# Side-chain edits in a minibinder against Paramecium peptide-methionine (S)-S-oxide reductase

The starting design is an 84-residue helical minibinder that rests helices 1 and 3 against peptide-methionine (S)-S-oxide reductase from Paramecium. All structures and binding outcomes here come from computation, not from experiment.

Target sequence: MEQTKKILIGGGCFWKHELNMQRLIGVIHTEVGYSGGIIDHPCYKLICTGQTNHAEVVLVHYDQSILKLEDLLYSFFNQHDPTQLNRQGLDVGTQYRSCVFYYDDDDLQVIQKVLEDVKSFNNDETIHTQVAKAQNYWKAEEMHQRYLQKAGQCPDKGCEDIIMCYN

Starting binder sequence: QEFSEEEEFEEMIERNRERIKEIAKFFMKMKRRIKQLKKNGVDEEEVKEMFEELKKFGKKYPDQKKAVKLLIKEIKEIEEKSKQ

In silico complex, binder last:
Amino acid sequence: MEQTKKILIGGGCFWKHELNMQRLIGVIHTEVGYSGGIIDHPCYKLICTGQTNHAEVVLVHYDQSILKLEDLLYSFFNQHDPTQLNRQGLDVGTQYRSCVFYYDDDDLQVIQKVLEDVKSFNNDETIHTQVAKAQNYWKAEEMHQRYLQKAGQCPDKGCEDIIMCYN
Amino acid sequence: QEFSEEEEFEEMIERNRERIKEIAKFFMKMKRRIKQLKKNGVDEEEVKEMFEELKKFGKKYPDQKKAVKLLIKEIKEIEEKSKQ
Repeated sequence: MEQTKKILIGGGCFWKHELNMQRLIGVIHTEVGYSGGIIDHPCYKLICTGQTNHAEVVLVHYDQSILKLEDLLYSFFNQHDPTQLNRQGLDVGTQYRSCVFYYDDDDLQVIQKVLEDVKSFNNDETIHTQVAKAQNYWKAEEMHQRYLQKAGQCPDKGCEDIIMCYN
Repeated sequence: QEFSEEEEFEEMIERNRERIKEIAKFFMKMKRRIKQLKKNGVDEEEVKEMFEELKKFGKKYPDQKKAVKLLIKEIKEIEEKSKQ
């Protein structure tokens, strides 16, 4: 119970980040959804308008005795470009913003420390990641859950295959 | 040397932790250097250094060889484009 923690992370399409987290030793459960906006019960179509301010996020449950938050975050930041504002590559819109929404107030200091490192690793460029206390989280449609795993990409712990988010 | 099960587990966690950060740092910095090649043009000495670092990193972390190969391919494509 007290060993299990949760956090919301987003940075472009949530399919890629979910598969990345599934492979991370110490992650015990993942789910994709929407958070950070003001509309209740959002659906994917409404999120895609860019008008809800919801971000595509992964809800990650992890065992903190096995996986530390900073290492979860280093893996997360290695899978997207946090120097982009309200976009990730060709995915443009507030729903694709880099974000970390925490449930435990003690996590904020860890997140800030990791962001300092990430900025340093990116030539001191501005890191646009939104950091905030988690508020509303809405589970995405079942078709989005474990999407890349269902499409045949390996979810096994330690898998180092390149994640192919498609075309 | 004998290690308790708990001590072996703690050592594994710490080693994995150092590995994750080092890998993230390396690839983030390398991707920024690639962005600079696209923006500022190909610097042959910088590209040579990047290839040496990528090959060394792939030897240190064999499970990262697929990612290393992708970046080497991207750098070579940038070089080819610069010759037009």

Binder helix 1 supplies most of the interface. Its middle covers the target's aromatic Y74, F77 and F121, while its basic side chains pair with acidic target residues, including D71, D81, D117 and E125. Binder helix 3 meets the target loop at E160, D161 and I162. Each candidate is made from, and compared with, the best binder so far, called the template.

## 1. Candidate F9L, K21R, A24Y

Modeling suggests that, with F9L, K21R and A24Y, the binder loses much of its affinity. No reliable bound arrangement emerges. Binder A24 sits against target Y74 and N78, where tyrosine may not fit, but K21R also alters the salt-bridge partner of target D117. Binder F9 has no stable contact to lose.

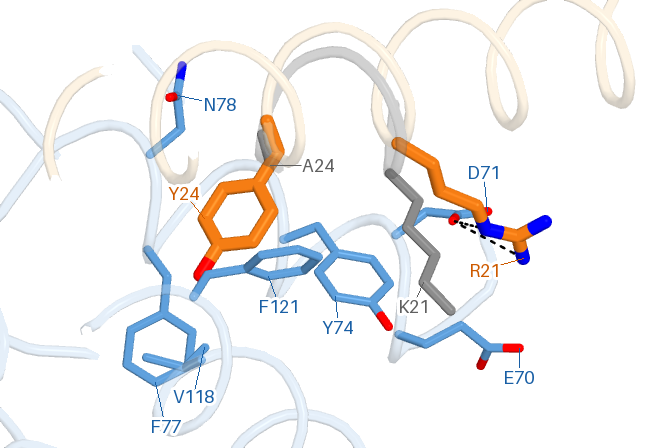
A24Y and K21R near target Y74, N78 and F121, with old side chains in gray, new ones in orange and target residues in blue. Here and below, any dashes link polar atoms that lie close in one sampled model; the text follows the consensus of the predictions, so the two can differ.

## 2. Candidate I20V

For I20V, the predicted call is far worse. Isoleucine rests against target D71, whereas valine only grazes D71 and Y74, and binder K66 loses contact with target I162. The shorter side chain probably leaves this site underfilled.

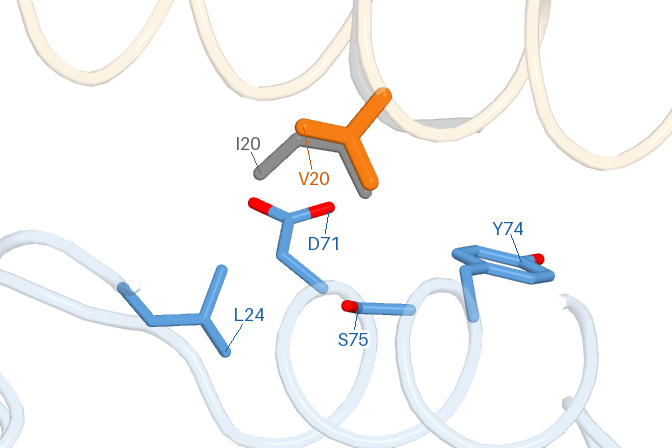
I20V beside target D71, Y74 and S75.

## 3. Candidate K29Y

According to the model, K29Y likely diminishes binding greatly. The lysine lies against target F121, but the tyrosine variant cannot be placed with confidence. A flexible chain may suit this spot better than a rigid ring.

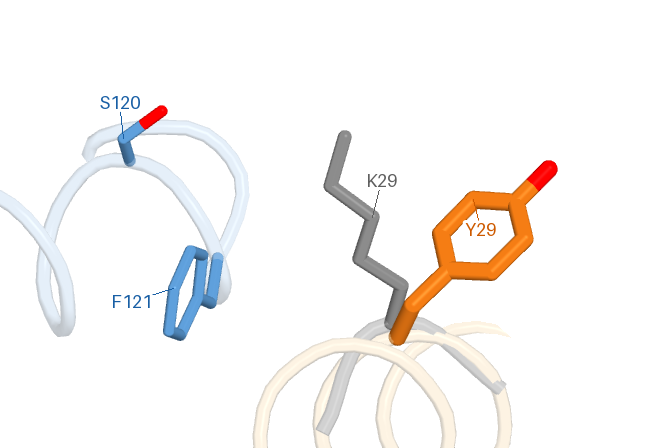
K29Y beside target S120 and F121.

## 4. Candidate K25A

Modeling suggests that the binder gains affinity with K25A. Alanine keeps the contact with target F121, binder K21 now also reaches that ring, and binder R32 gains a hydrogen bond to target T83. A small side chain plausibly lets the helix settle more snugly. This candidate becomes the template.

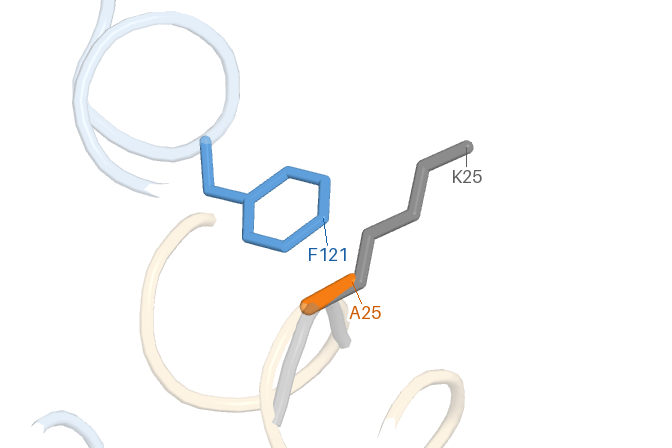
K25A beside target F121.

## 5. Candidate M28I, D63S

For M28I with D63S, the computed call is no real difference. Isoleucine retains target F77, N78 and F121 but loses V118. Serine replaces a like-charge approach to target E160 with a hydrogen bond. Losses elsewhere, including binder Q64's hydrogen bond to that glutamate, may offset this relief. Neither edit is kept.

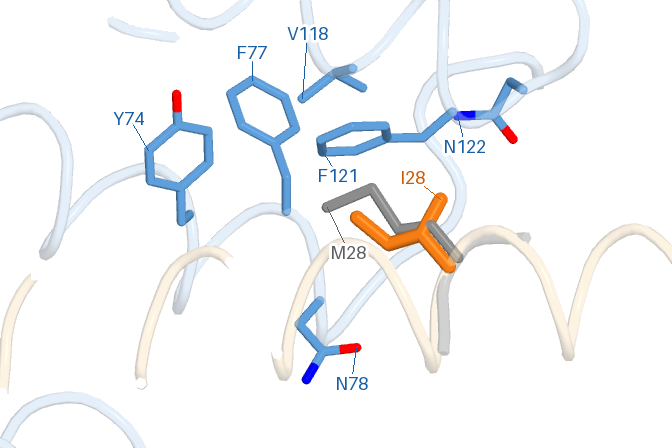
M28I among target F77, N78, V118 and F121.

## 6. Candidate K21I, R32H, L70Q

By the model's account, K21I, R32H and L70Q together likely weaken binding. Binder I21 loses the salt bridge to target D117, and binder H32 trades bridges to target D81 and E125 for a hydrogen bond to E125. Polar glutamine only brushes target I162, which leucine covers. Any of these losses could contribute.

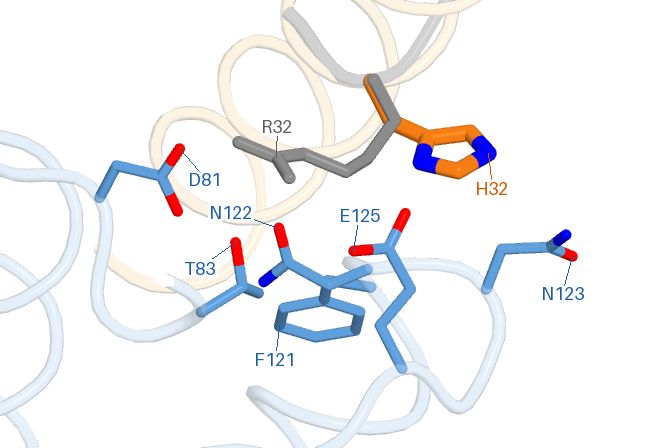
R32H near target D81, N123 and E125.

## 7. Candidate K21R, E74A, S82A

Modeling indicates that affinity falls with K21R, E74A and S82A. Arginine stays against target Y74 but, despite its positive charge, loses the D117 salt bridge along with the F121 contact. Binder positions 74 and 82 have no lasting target contact before or after, making K21R the likeliest cause, though it is not isolated.

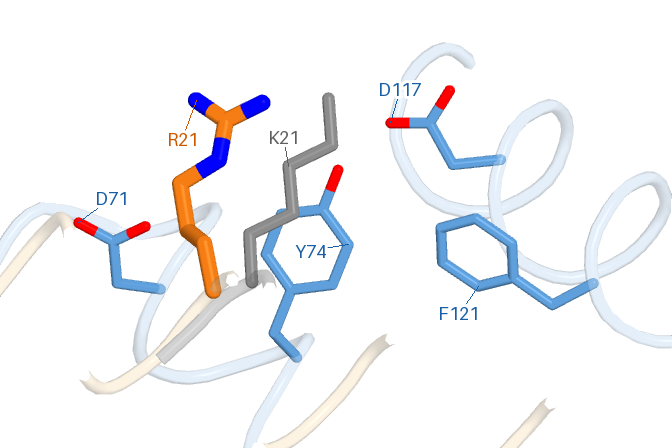
K21R near target Y74, D117 and F121.

## 8. Candidate R32E, D63E

For R32E with D63E, the predicted call is worse. Reversing the charge at binder position 32 removes salt bridges to target D81 and E125 and sets an acid beside E125, a plausible penalty. Binder E63 still touches target E160, and its share in the result cannot be separated.

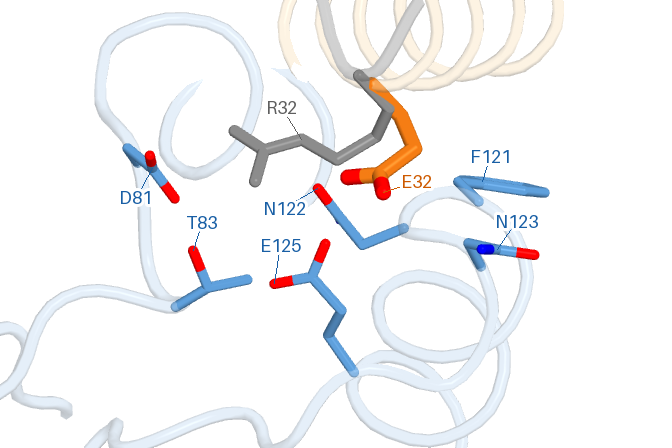
R32E near target D81, N122 and E125.

## 9. Candidate K66N

The model indicates that K66N likely reduces binding sharply. Lysine pairs with target D161 and lays its chain against I162, whereas asparagine loses the pairing and scarcely reaches I162. This loop appears to reward length combined with positive charge.

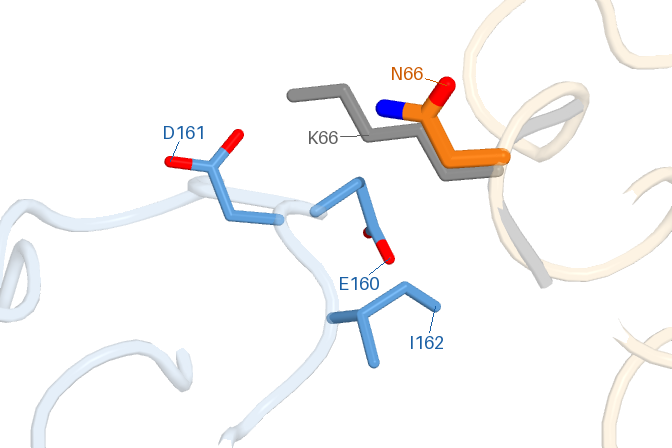
K66N beside target E160, D161 and I162.

## 10. Candidate K21H, A25L, K29V

Modeling suggests a large loss of affinity with K21H, A25L and K29V. In the template, all three positions touch target F121, but the candidate has no dependable bound structure. Crowding around that ring or loss of the bridge to target D117 could be responsible.

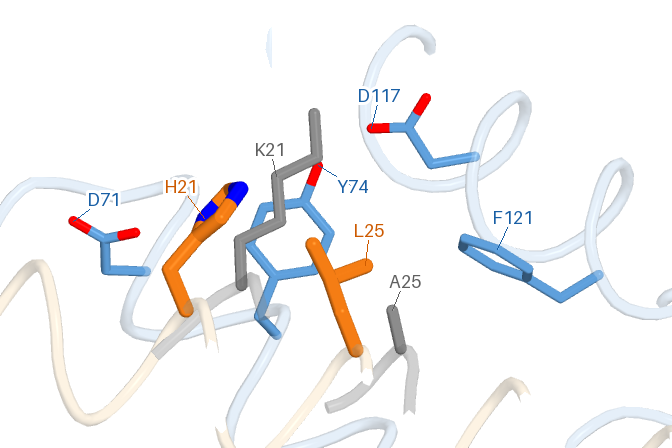
K21H and A25L near target Y74, D117 and F121.

## 11. Candidate K35N

For K35N, the computed call is essentially no change. The salt bridge to target E125 disappears and asparagine finds no steady partner, so this bridge seems dispensable. The template keeps its lysine.

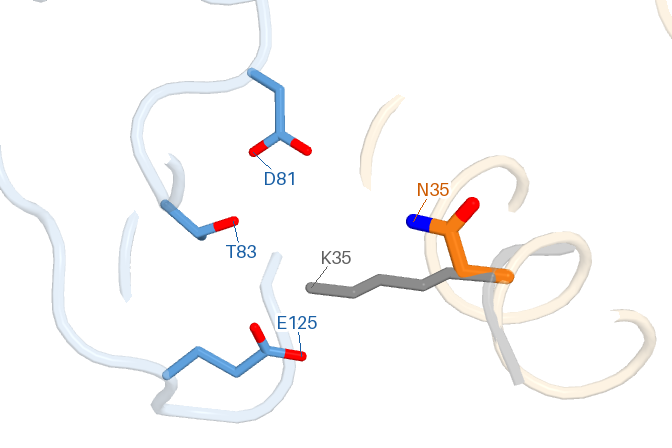
K35N near target D81, T83 and E125.

## 12. Candidate M12F, N16Y

From what the model says, M12F and N16Y together likely enhance binding. Neither original residue engages the target consistently. Binder F12 now rests on target I25, while binder Y16 contacts target L24 and I25 and hydrogen-bonds to the I25 backbone. The aromatic pair appears to extend the interface onto a hydrophobic loop. Both edits enter the template.

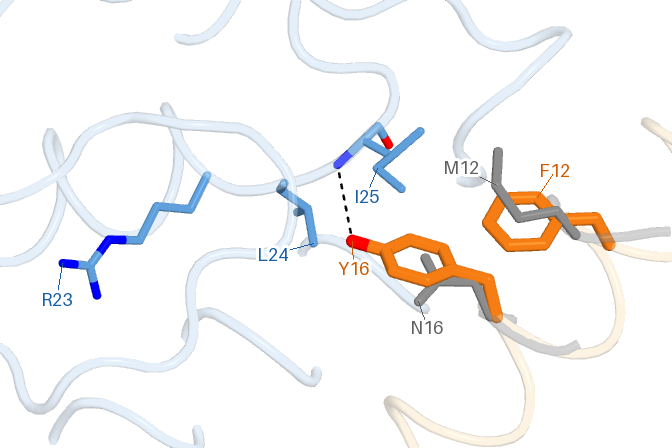
N16Y and M12F beside target R23, L24 and I25.

## 13. Candidate K39R

Modeling suggests that the binder retains about the same affinity with K39R. Lysine has no persistent contact and arginine only skims target E125, consistent with a position at the rim of the interface. The edit is not carried forward.

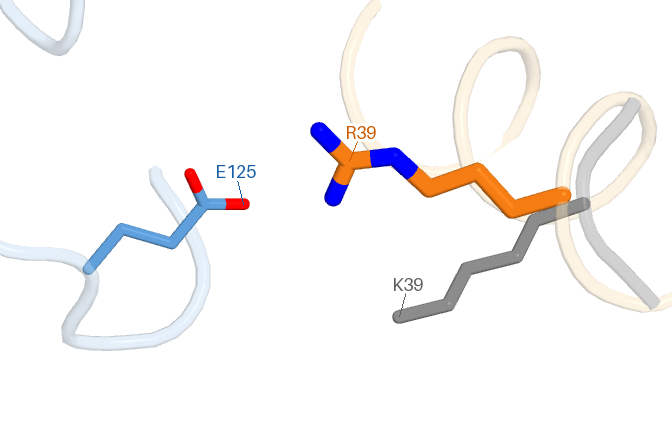
K39R near target E125.

## 14. Candidate I20Y, K21I, A24N

For I20Y, K21I and A24N, the predicted call is far worse. Template I20 fits against target D71, Y74 and S75, and template A24 against target Y74 and N78. Larger residues may overfill these sites, and isoleucine cannot replace lysine's bridge to target D117. With no trustworthy placement of the candidate, the cause stays uncertain.

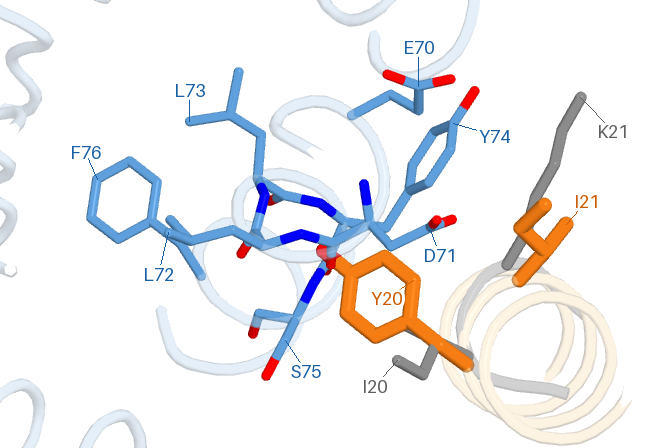
I20Y and K21I, laid onto the template's pose, near target D71, Y74 and S75.

## 15. Candidate Q1M, M28I, K31R

According to the model, Q1M, M28I and K31R together likely strengthen binding. Binder K31 hardly reaches target N78, whereas arginine hydrogen-bonds to both its side chain and its backbone. Binder I28 keeps target F77, N78 and F121 but not V118, and position 1 remains without a stable contact. The new hydrogen bonds are a plausible explanation, although K31R is not tested alone. All three edits join the template.

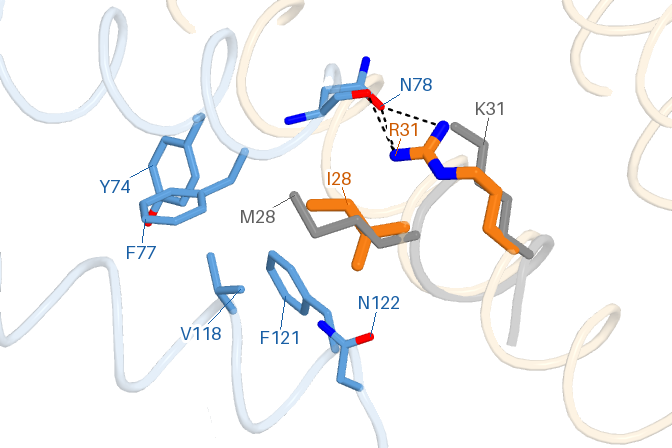
M28I and K31R near target F77, N78 and F121.

## 16. Candidate R17K, I28V, Q36P

Modeling points to a steep drop in affinity with R17K, I28V and Q36P. No convincing complex results. Shorter side chains could loosen the contacts of binder position 17 with target K68 and D71, and of position 28 with target F77 and F121. Proline, though replacing a residue with no regular contact, may distort helix 1.

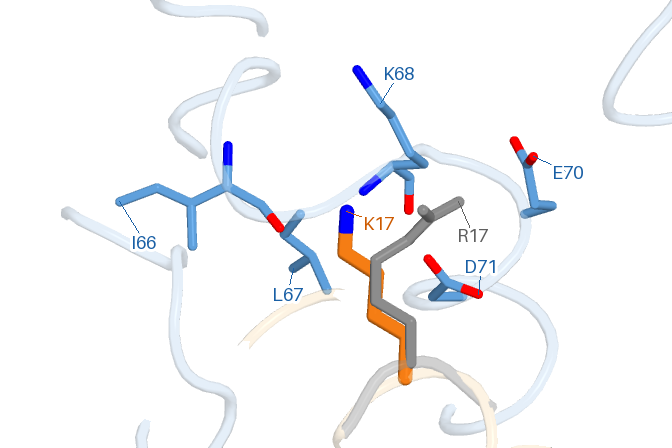
R17K, laid onto the template's pose, near target K68, E70 and D71.

## 17. Candidate I28M, D63S

For I28M with D63S, the computed call is about the same. Methionine keeps target F77 and F121 but loses N78, and serine again hydrogen-bonds to target E160. Binder K21 switches its salt bridge from target D117 to E70, while binder K66 disengages from target D161 and I162. These shifts do not readily explain the even result. The template is unchanged.

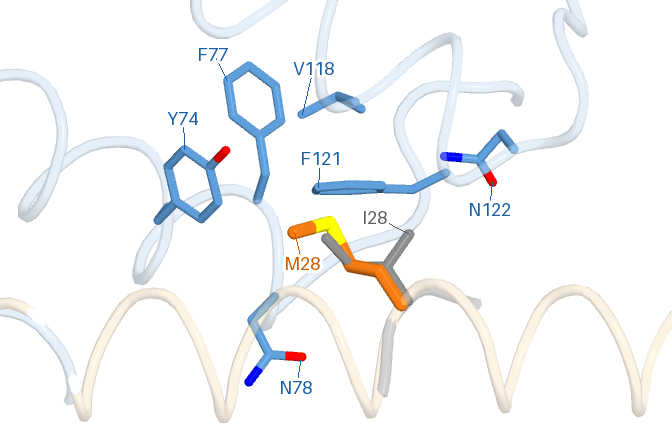
I28M among target F77, N78 and F121.

## The final design and what the target favors

The best design is candidate 15, which carries Q1M, M12F, N16Y, K25A, M28I and K31R. It is predicted to bind far better than the starting design, with a confidently modeled interface.

Final binder sequence: MEFSEEEEFEEFIERYRERIKEIAAFFIKMRRRIKQLKKNGVDEEEVKEMFEELKKFGKKYPDQKKAVKLLIKEIKEIEEKSKQ

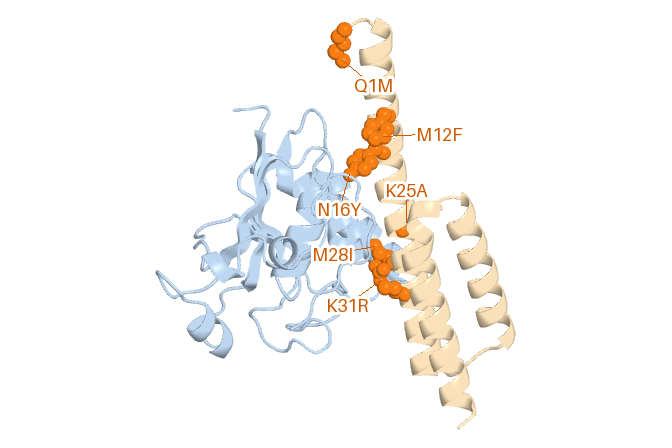
The final complex, with the target in pale blue, the binder in pale orange and side chains that differ from the start as orange spheres.

The predictions favor a close fit along binder helix 1: isoleucine at 20, alanine at 24 and 25, isoleucine or methionine at 28, and lysine at 29 against target F121. They also favor aromatic residues at binder positions 12 and 16 beside target I25, and probably arginine at 31 for target N78, though these gains come from combined edits.

Around this core, the predictions favor long, basic binder side chains: R17 near target D71, K21 for target D117, R32 near target N122 and its acidic neighbors, and K66 for target D161. Binder L70 supplies a hydrophobic partner for target I162, while binder positions 35, 39 and 63 appear tolerant.

The clearest edits to avoid are I20V, K29Y and K66N, each predicted to be very costly alone. Combined edits also argue, less directly, against bulk at binder positions 20, 24 and 25, replacing K21, an acid at 32, and proline within helix 1.